# Editing a minibinder against the chemotaxis protein CheW

Target, CheW from a Pseudomonadota bacterium: MTSLASGGQYLIFTLRNRDFAVPIDHVWEINRMPDITPVPMKEAHVVGVINLRGKVIAVVDLGLMFGHNSYEPSKESCVLILQSRKDKVGTIVDCVKSVVQIASSDIEPCVLYGNTGPQHYFNGMAKIGSDLAIMIDLENDLGEVHAPQETEV

Starting binder, 88 residues: GYRPLTITLVDPNGKEIEFEVDASEEEIEALKSGDPERYRKAMQSLMRRFIEQNPEIFIALIEKFDNKQLAKIVDQIKEKLAEAVEKL

The two are predicted to dock like this:
């Protein structure tokens, strides 16, 4: 079940020219685009794996997960290391903008689910200056995503 | 109890879009109360229900309009909801 968004510190990132906000406490690290090893996965949005200090981490194209067409990474693209319900997961974003404090009064808490196709969940919308950012709980959206394990061969 | 409301938005291209939302008696009372804190919480609750009752249309707005236009759309929705409650 997706929690409603609340006030706090958020990382603002861009995906397909839309601003998104994720709680800063959910972001383990932010990395430049690494060399991604493609793997055959059932989910099209899981594009491969990376080796993060000896641990194999699945990598997700977040735009594909949200139902967009494929997108060419740019020199501004980054990988956010986040937590799924199973493990740490890399998520490709188009650009990281800033870390901001968002007051509860600037938030419209809501739960939105995508239509048919890939599932995605918004848990609020925040006003940041004159712009709106879509607030997301990526742990729920990432669900059970994880890198292949020895027992899954 | 709940009271049905109908509002009409005008998007940035001038297109009219009609929505329905159910407002609770508590929300209606709070929006009419003159208490800023009660108003804020009730508007937040009503806005949440509005979005969740109209999810496909709201997703389409998010996909079509930029961050600044979307912020103005949200402000317009709040204004229209307040106007609709005033008429009750």
């Amino acid at each position: 079940m997706t929690s409603l968004a609340s006030g706090g510190q958020y990382l603002i990132f861009t995906l397909r020219n839309r601003d998104f906000a994720v709680p800063i406490d959910h972001v383990w690290e932010i990395n430049r685009m690494p060399d991604i090893t493609p793997v055959p996965m059932k989910e099209a949005h899981v594009v491969g794996v990376i080796n993060l200090r000896g641990k194999v981490i699945a990598v997700v194209d977040l735009g594909l997960m949200f139902g967009h067409n494929s997108y060419e990474p740019s020199k501004e693209s980054c990988v956010l290391i986040l937590q799924s319900r199973k493990d740490k997961v890399g998520t490709i974003v188009d650009c990281v903008k800033s870390v901001v404090q968002i007051a509860s009064s600037d938030i419209e808490p809501c739960v939105l689910y995508g239509n048919t196709g890939p599932q995605h969940y918004f848990n609020g919308m925040a006003k940041i200056g004159s712009d709106l950012a879509i607030m997301i709980d990526l742990e729920n959206d990432l669900g059970e995503v994880h890198a292949p394990q020895e027992t899954e061969v | 109890g709940y009271r049905p409301l109908t509002i009409t938005l005008v998007d940035p291209n001038g297109k009219e879009i009609e929505f329905e939302v159910d407002a609770s008696e508590e929300e209606i009372e709070a929006l009419k109360s003159g208490d800023p804190e009660r108003y804020r919480k009730a508007m937040q609750s009503l806005m949440r229900r509005f979005i969740e009752q109209n999810p496909e249309i709201f997703i389409a707005l998010i996909e079509k309009f930029d961050n600044k236009q979307l912020a103005k759309i949200v402000d317009q929705i709040k204004e229209k909801l307040a106007e609709a409650v005033e008429k009750l």

The site on CheW combined hydrophobic residues (L112, F122, M125, L132, I134), charged side chains (R18, D19, E108, K127, D131) and accessible backbone. Binder helix 2 lay along target residues 107 to 112, helix 3 covered much of the hydrophobic patch, and helix 4 met most of the charges. All structures and binding effects were predicted computationally, not measured.

## Design 1: R to K at position 48, E to Q at 52, A to I at 71

Binder R48 rested against target L4, P109 and C110, E52 hydrogen-bonded to the target's V111 backbone, and A71 touched target D131 and L132. Predicted affinity fell sharply relative to the starting binder. No reliable pose emerged; crowding by the branched isoleucine was one possible cause.

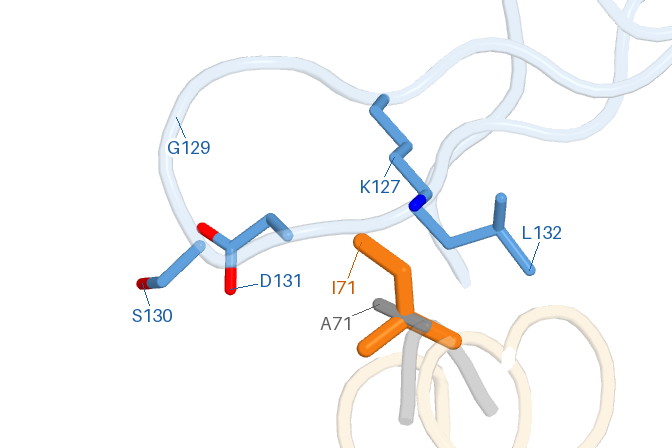
A to I at position 71 near target D131 and L132, with the old side chain gray, the new one orange and target residues blue. Each close-up shows one of several predicted models, with close polar atoms joined by dashes; the text follows the consensus of the predictions, so the two can differ.

## Design 2: R to Q at position 40, I to L at 59

Binder R40, in helix 2, grazed target S105, while I59, in helix 3, contacted target L112 and F122. The edited binder was predicted to outbind the starting one, and both edits were carried forward. Q40 settled against target S105 and L59 kept target F122, while binder V74 shifted from target M125 to L132. The shorter, neutral glutamine or the differently branched leucine may have fitted better.

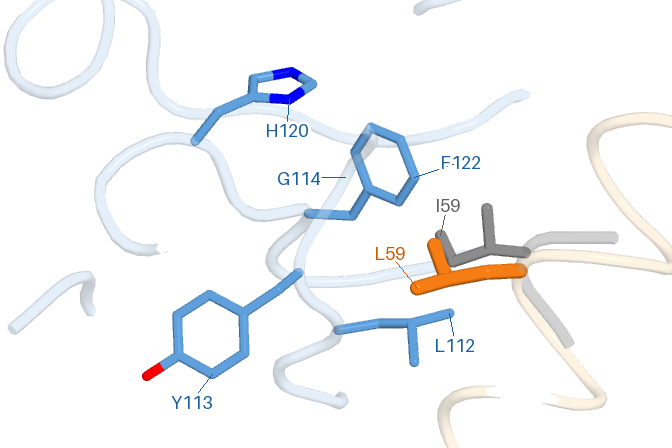
I to L at position 59, beside target L112 and F122.

## Design 3: R to M at position 48, A to Y at 71

Binder R48 still touched target L4, P109 and C110, and A71 sat against target D131. Computed association was strongly disfavored relative to the best design so far. The binder could not be placed with confidence. Losing arginine's charge or forcing a ring into alanine's space could each have been responsible.

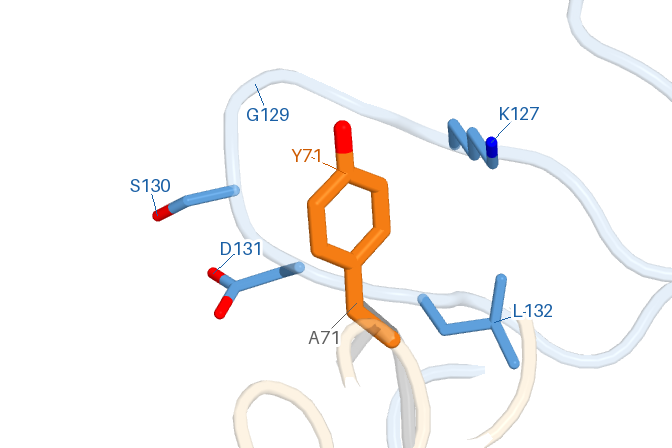
A to Y at position 71, beside target K127, D131 and L132.

## Design 4: F to L at position 19, E to D at 56, K to R at 87

These binder residues, in strand 2, helix 3 and helix 4 respectively, had no persistent contact with CheW. The result was a tighter predicted binder than the best design so far, and all three edits were kept. D56 brushed target N115, and binder F58 made contact with target M125, but these small changes did not clearly explain the gain.

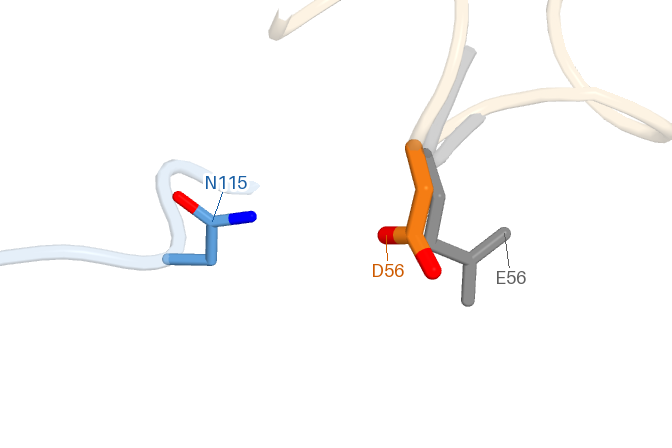
E to D at position 56, beside target N115.

## Design 5: P to V at position 55, D to E at 75

Binder P55, in helix 3, skimmed target L112, and D75, in helix 4, formed a salt bridge with target K127. Relative to the best design so far, the edits greatly weakened the predicted association. Yet V55 packed against target L112 and E75 kept the bridge, so the contacts left the loss unexplained.

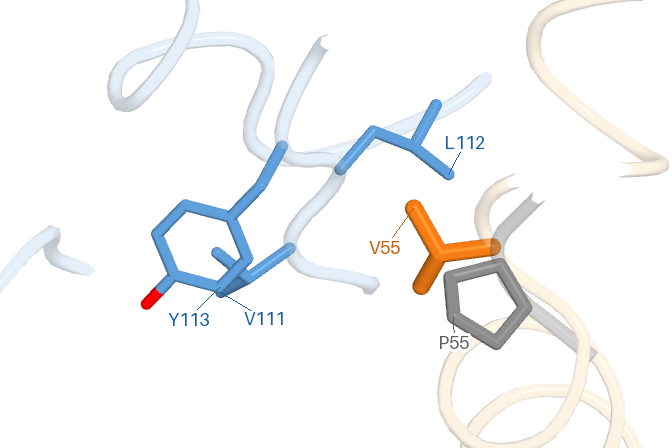
P to V at position 55, beside target V111, L112 and Y113.

## Design 6: P to S at position 55, A to G at 82

Binder P55 lay just within reach of target L112, while A82, in helix 4, had no lasting target contact. Predicted affinity stayed about level with the best design so far, and neither edit was kept. S55 made the same glancing contact, suggesting that the proline ring itself was dispensable.

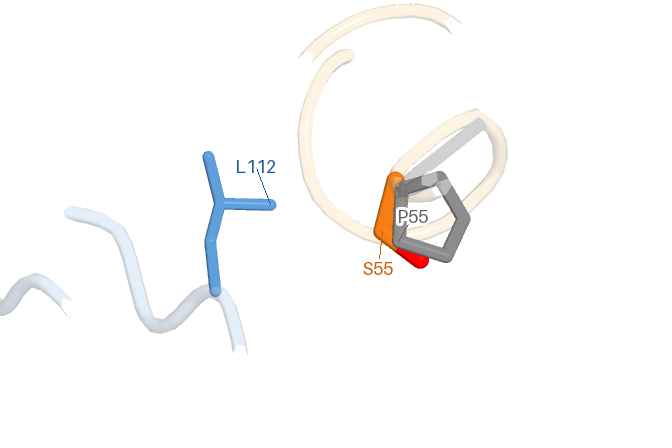
P to S at position 55, beside target L112.

## Design 7: Q to T at position 40, N to H at 67, V to L at 74

Binder Q40 touched target S105 and V74 touched target L132, while N67, in helix 4, hydrogen-bonded to target R18, D19 and L132. This variant was predicted to underperform the best design so far by a wide margin. T40 kept its contact and L74 moved to target E108. H67 retained the backbone bond to target L132 but traded the others for bonds to target N17, perhaps because its ring could not match asparagine's geometry. Binder E52 also lost its hydrogen bond.

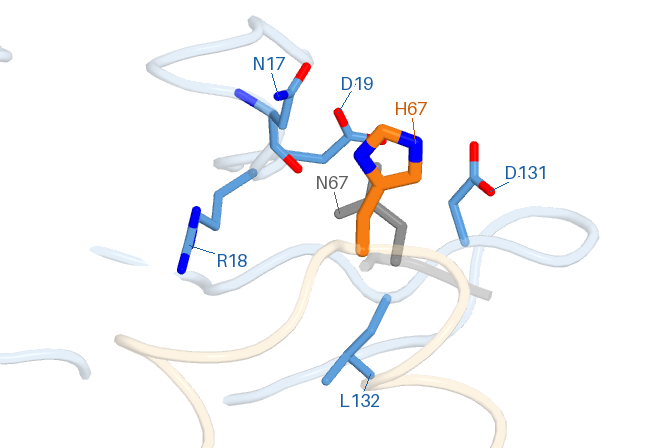
N to H at position 67, beside target N17, R18 and D19.

## Design 8: E to W at position 52, N to A at 67

Both binder residues made hydrogen bonds, E52 to target V111 and N67 to target R18, D19 and L132. Modelled association was heavily disfavored against the best design so far. No dependable pose was found, plausibly because polar anchors on two helices were removed together.

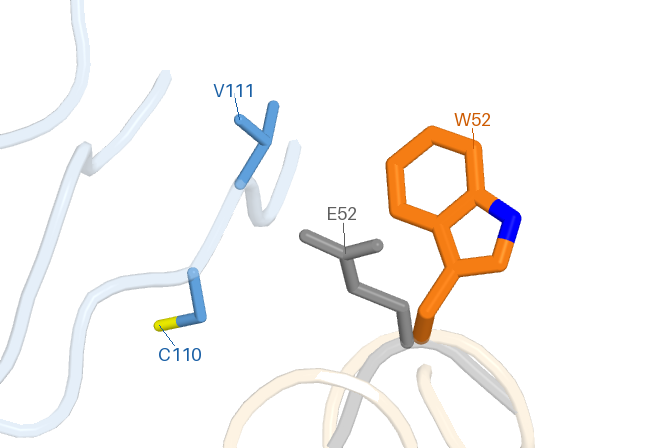
E to W at position 52, overlaid on the earlier pose beside target C110 and V111.

## Design 9: F to M at position 58, K to I at 78

Binder F58, in helix 3, lay against target M125, and K78, in helix 4, paired with target E108. The resulting binder was predicted to be much looser than the best design so far. Its placement was uncertain. Methionine lacks the flat aromatic face and isoleucine cannot form a salt bridge, so either could have mattered.

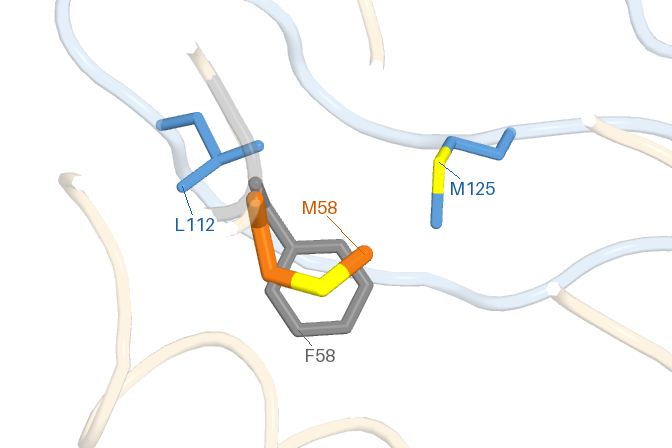
F to M at position 58, overlaid on the earlier pose beside target L112 and M125.

## Design 10: R to H at position 48, E to M at 52

Binder R48 spanned target L4, P109 and C110, and one turn away E52 held the target's V111 backbone. The edits weakened the predicted association relative to the best design so far. H48 kept target L4 and C110 but lost P109, and M52 found no stable partner. Shorter reach and a missing hydrogen bond were both plausible costs.

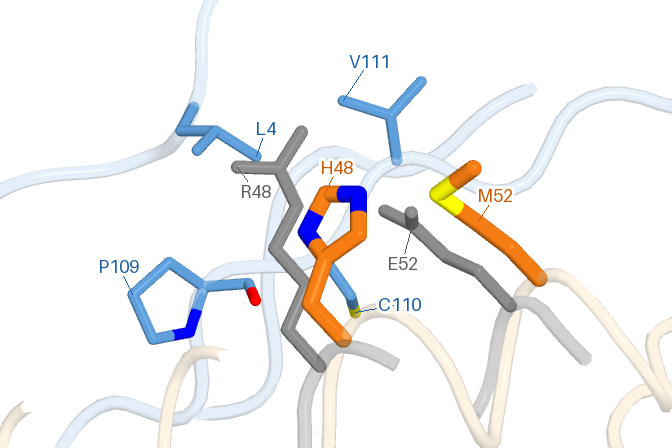
R to H at position 48 and E to M at 52, beside target L4, P109, C110 and V111.

## Design 11: F to L at position 65, A to K at 71

Binder F65, in a loop, bonded through its backbone to target R18, and A71 nestled against target D131 and L132. Computed affinity dropped far below that of the best design so far. L65 preserved the backbone bond. K71 touched target K127, S130 and D131, while binder D75 lost its salt bridge, suggesting that the long, positive lysine disturbed target K127.

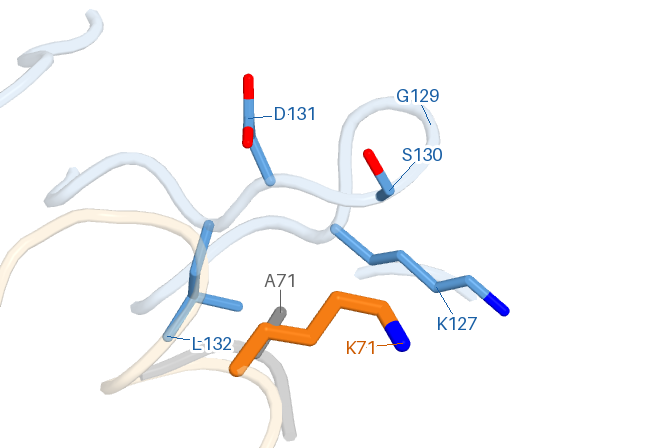
A to K at position 71, beside target K127, S130 and D131.

## Design 12: P to E at position 55, K to E at 68, K to E at 78

Binder P55 lightly touched target L112, K68 grazed target S130 and D131, and K78 bridged to target E108. This binder was predicted to fall well short of the best design so far. It had no well-defined pose; the added acids may have been repelled by target D131 and E108.

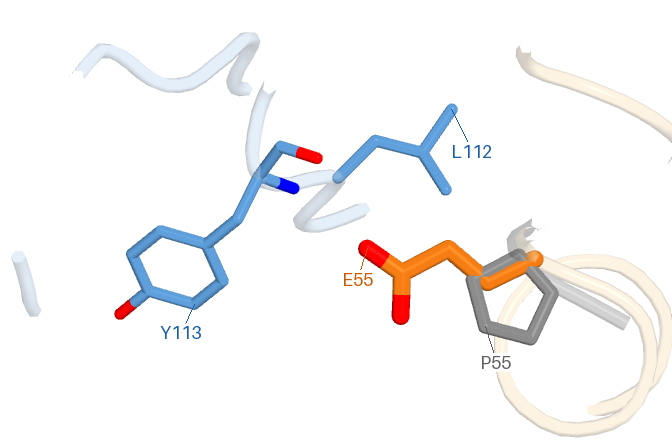
P to E at position 55, overlaid on the earlier pose beside target L112 and Y113.

## Design 13: E to F at position 52, F to L at 58

Binder E52 bonded to the backbone of target V111, and F58 covered target M125. Predicted association was far less favorable than for the best design so far. No trustworthy pose resulted, but phenylalanine cannot replace glutamate's hydrogen bond, and leucine may have offered too little packing surface.

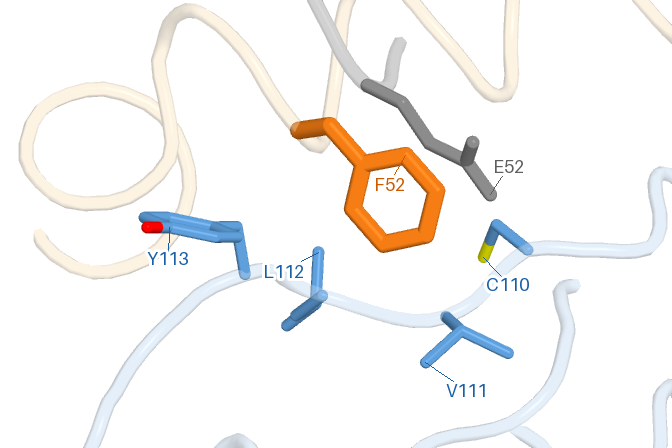
E to F at position 52, beside target C110, V111 and L112.

## Design 14: E to R at position 52, L to F at 59

In the best design so far, binder E52 held target V111, and L59 lay along target loop residues Y113, G114 and N115. The edits gave a much looser binder in the prediction. R52 lost steady contact, perhaps because this backbone site needed a hydrogen-bond acceptor. F59 touched target L112, Y113 and G114, while binder F58 came off target M125.

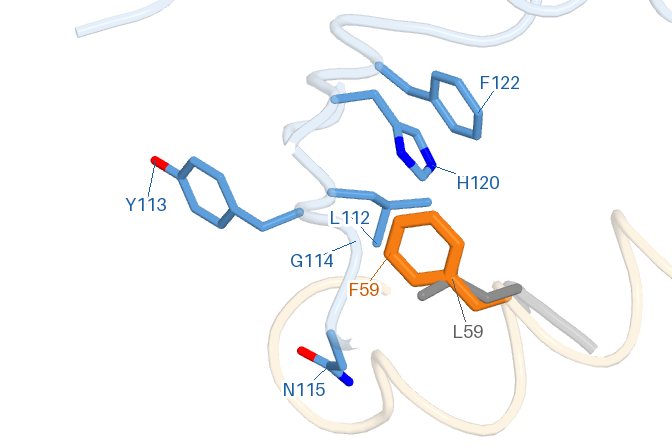
L to F at position 59, beside target L112, Y113 and G114.

## Design 15: I to Y at position 51, A to D at 71

Binder I51, in helix 2, sat among target C110, L112 and M125, and A71 faced target D131 and L132. These edits severely weakened the computed association relative to the best design so far. The pose was unresolved. Tyrosine may have overfilled a hydrophobic space, or aspartate may have repelled target D131.

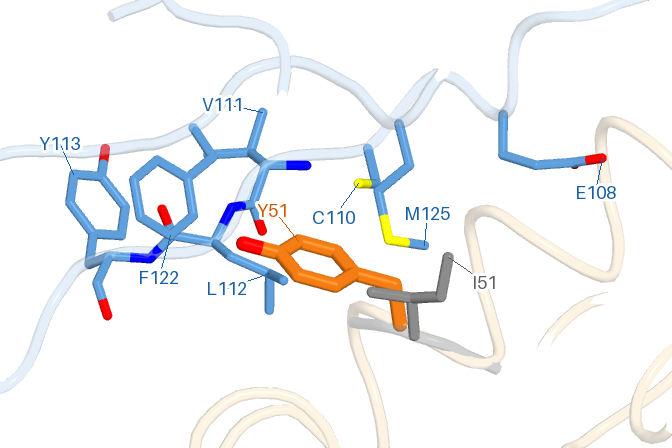
I to Y at position 51, overlaid on the earlier pose beside target C110, L112 and M125.

## Design 16: E to K at position 52, L to D at 59

Binder E52 and L59 engaged the same target loop, at V111 and at Y113 through N115 respectively. Predicted affinity fell steeply from that of the best design so far. K52 made no lasting contact, D59 kept only target G114, and binder F58 and V74 lost their packing. A missing acceptor and a charge near the hydrophobic patch were both possible causes.

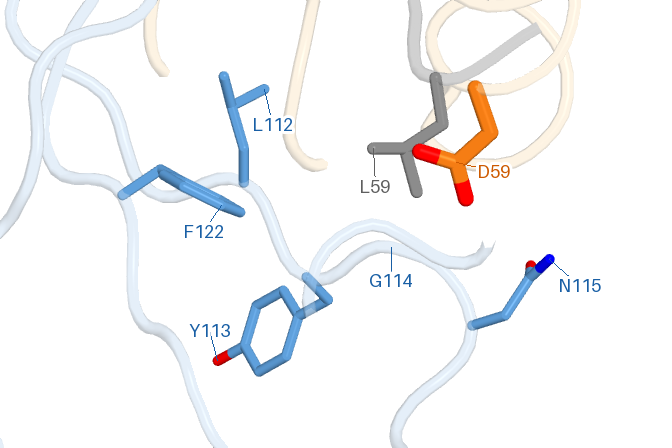
L to D at position 59, beside target Y113, G114 and N115.

## The final binder and what CheW wants

Design 4 was the best predicted binder overall, carrying L19, Q40, D56, L59 and R87: GYRPLTITLVDPNGKEIELEVDASEEEIEALKSGDPERYQKAMQSLMRRFIEQNPDIFLALIEKFDNKQLAKIVDQIKEKLAEAVERL

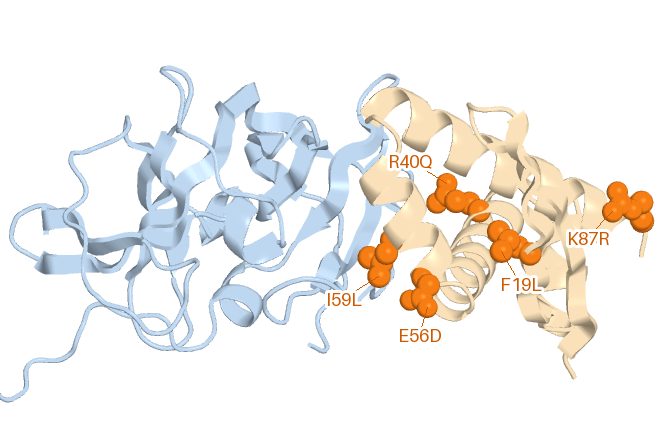
The final complex, with CheW pale blue, the binder pale orange and side chains that differ from the start as orange spheres.

The predictions favored a hydrophobic center, with binder I51, F58, L59 and I62 covering the target's 110 to 115 loop, F122, M125 and I134, and binder L70 and V74 against target L132. Around it they favored glutamate at 52 for the target's V111 backbone, asparagine at 67 for target R18 and D19, a long arginine at 48, and a small alanine at 71. Binder D75 and K78 supplied charges complementary to target K127 and E108.

The computed gains came from mostly conservative edits. Every design that replaced binder R48, E52, F58, N67 or K78, or enlarged A71, was predicted to bind less well, as were those with phenylalanine or aspartate at 59. Because edits always came in groups, these are patterns to avoid rather than effects established for single residues.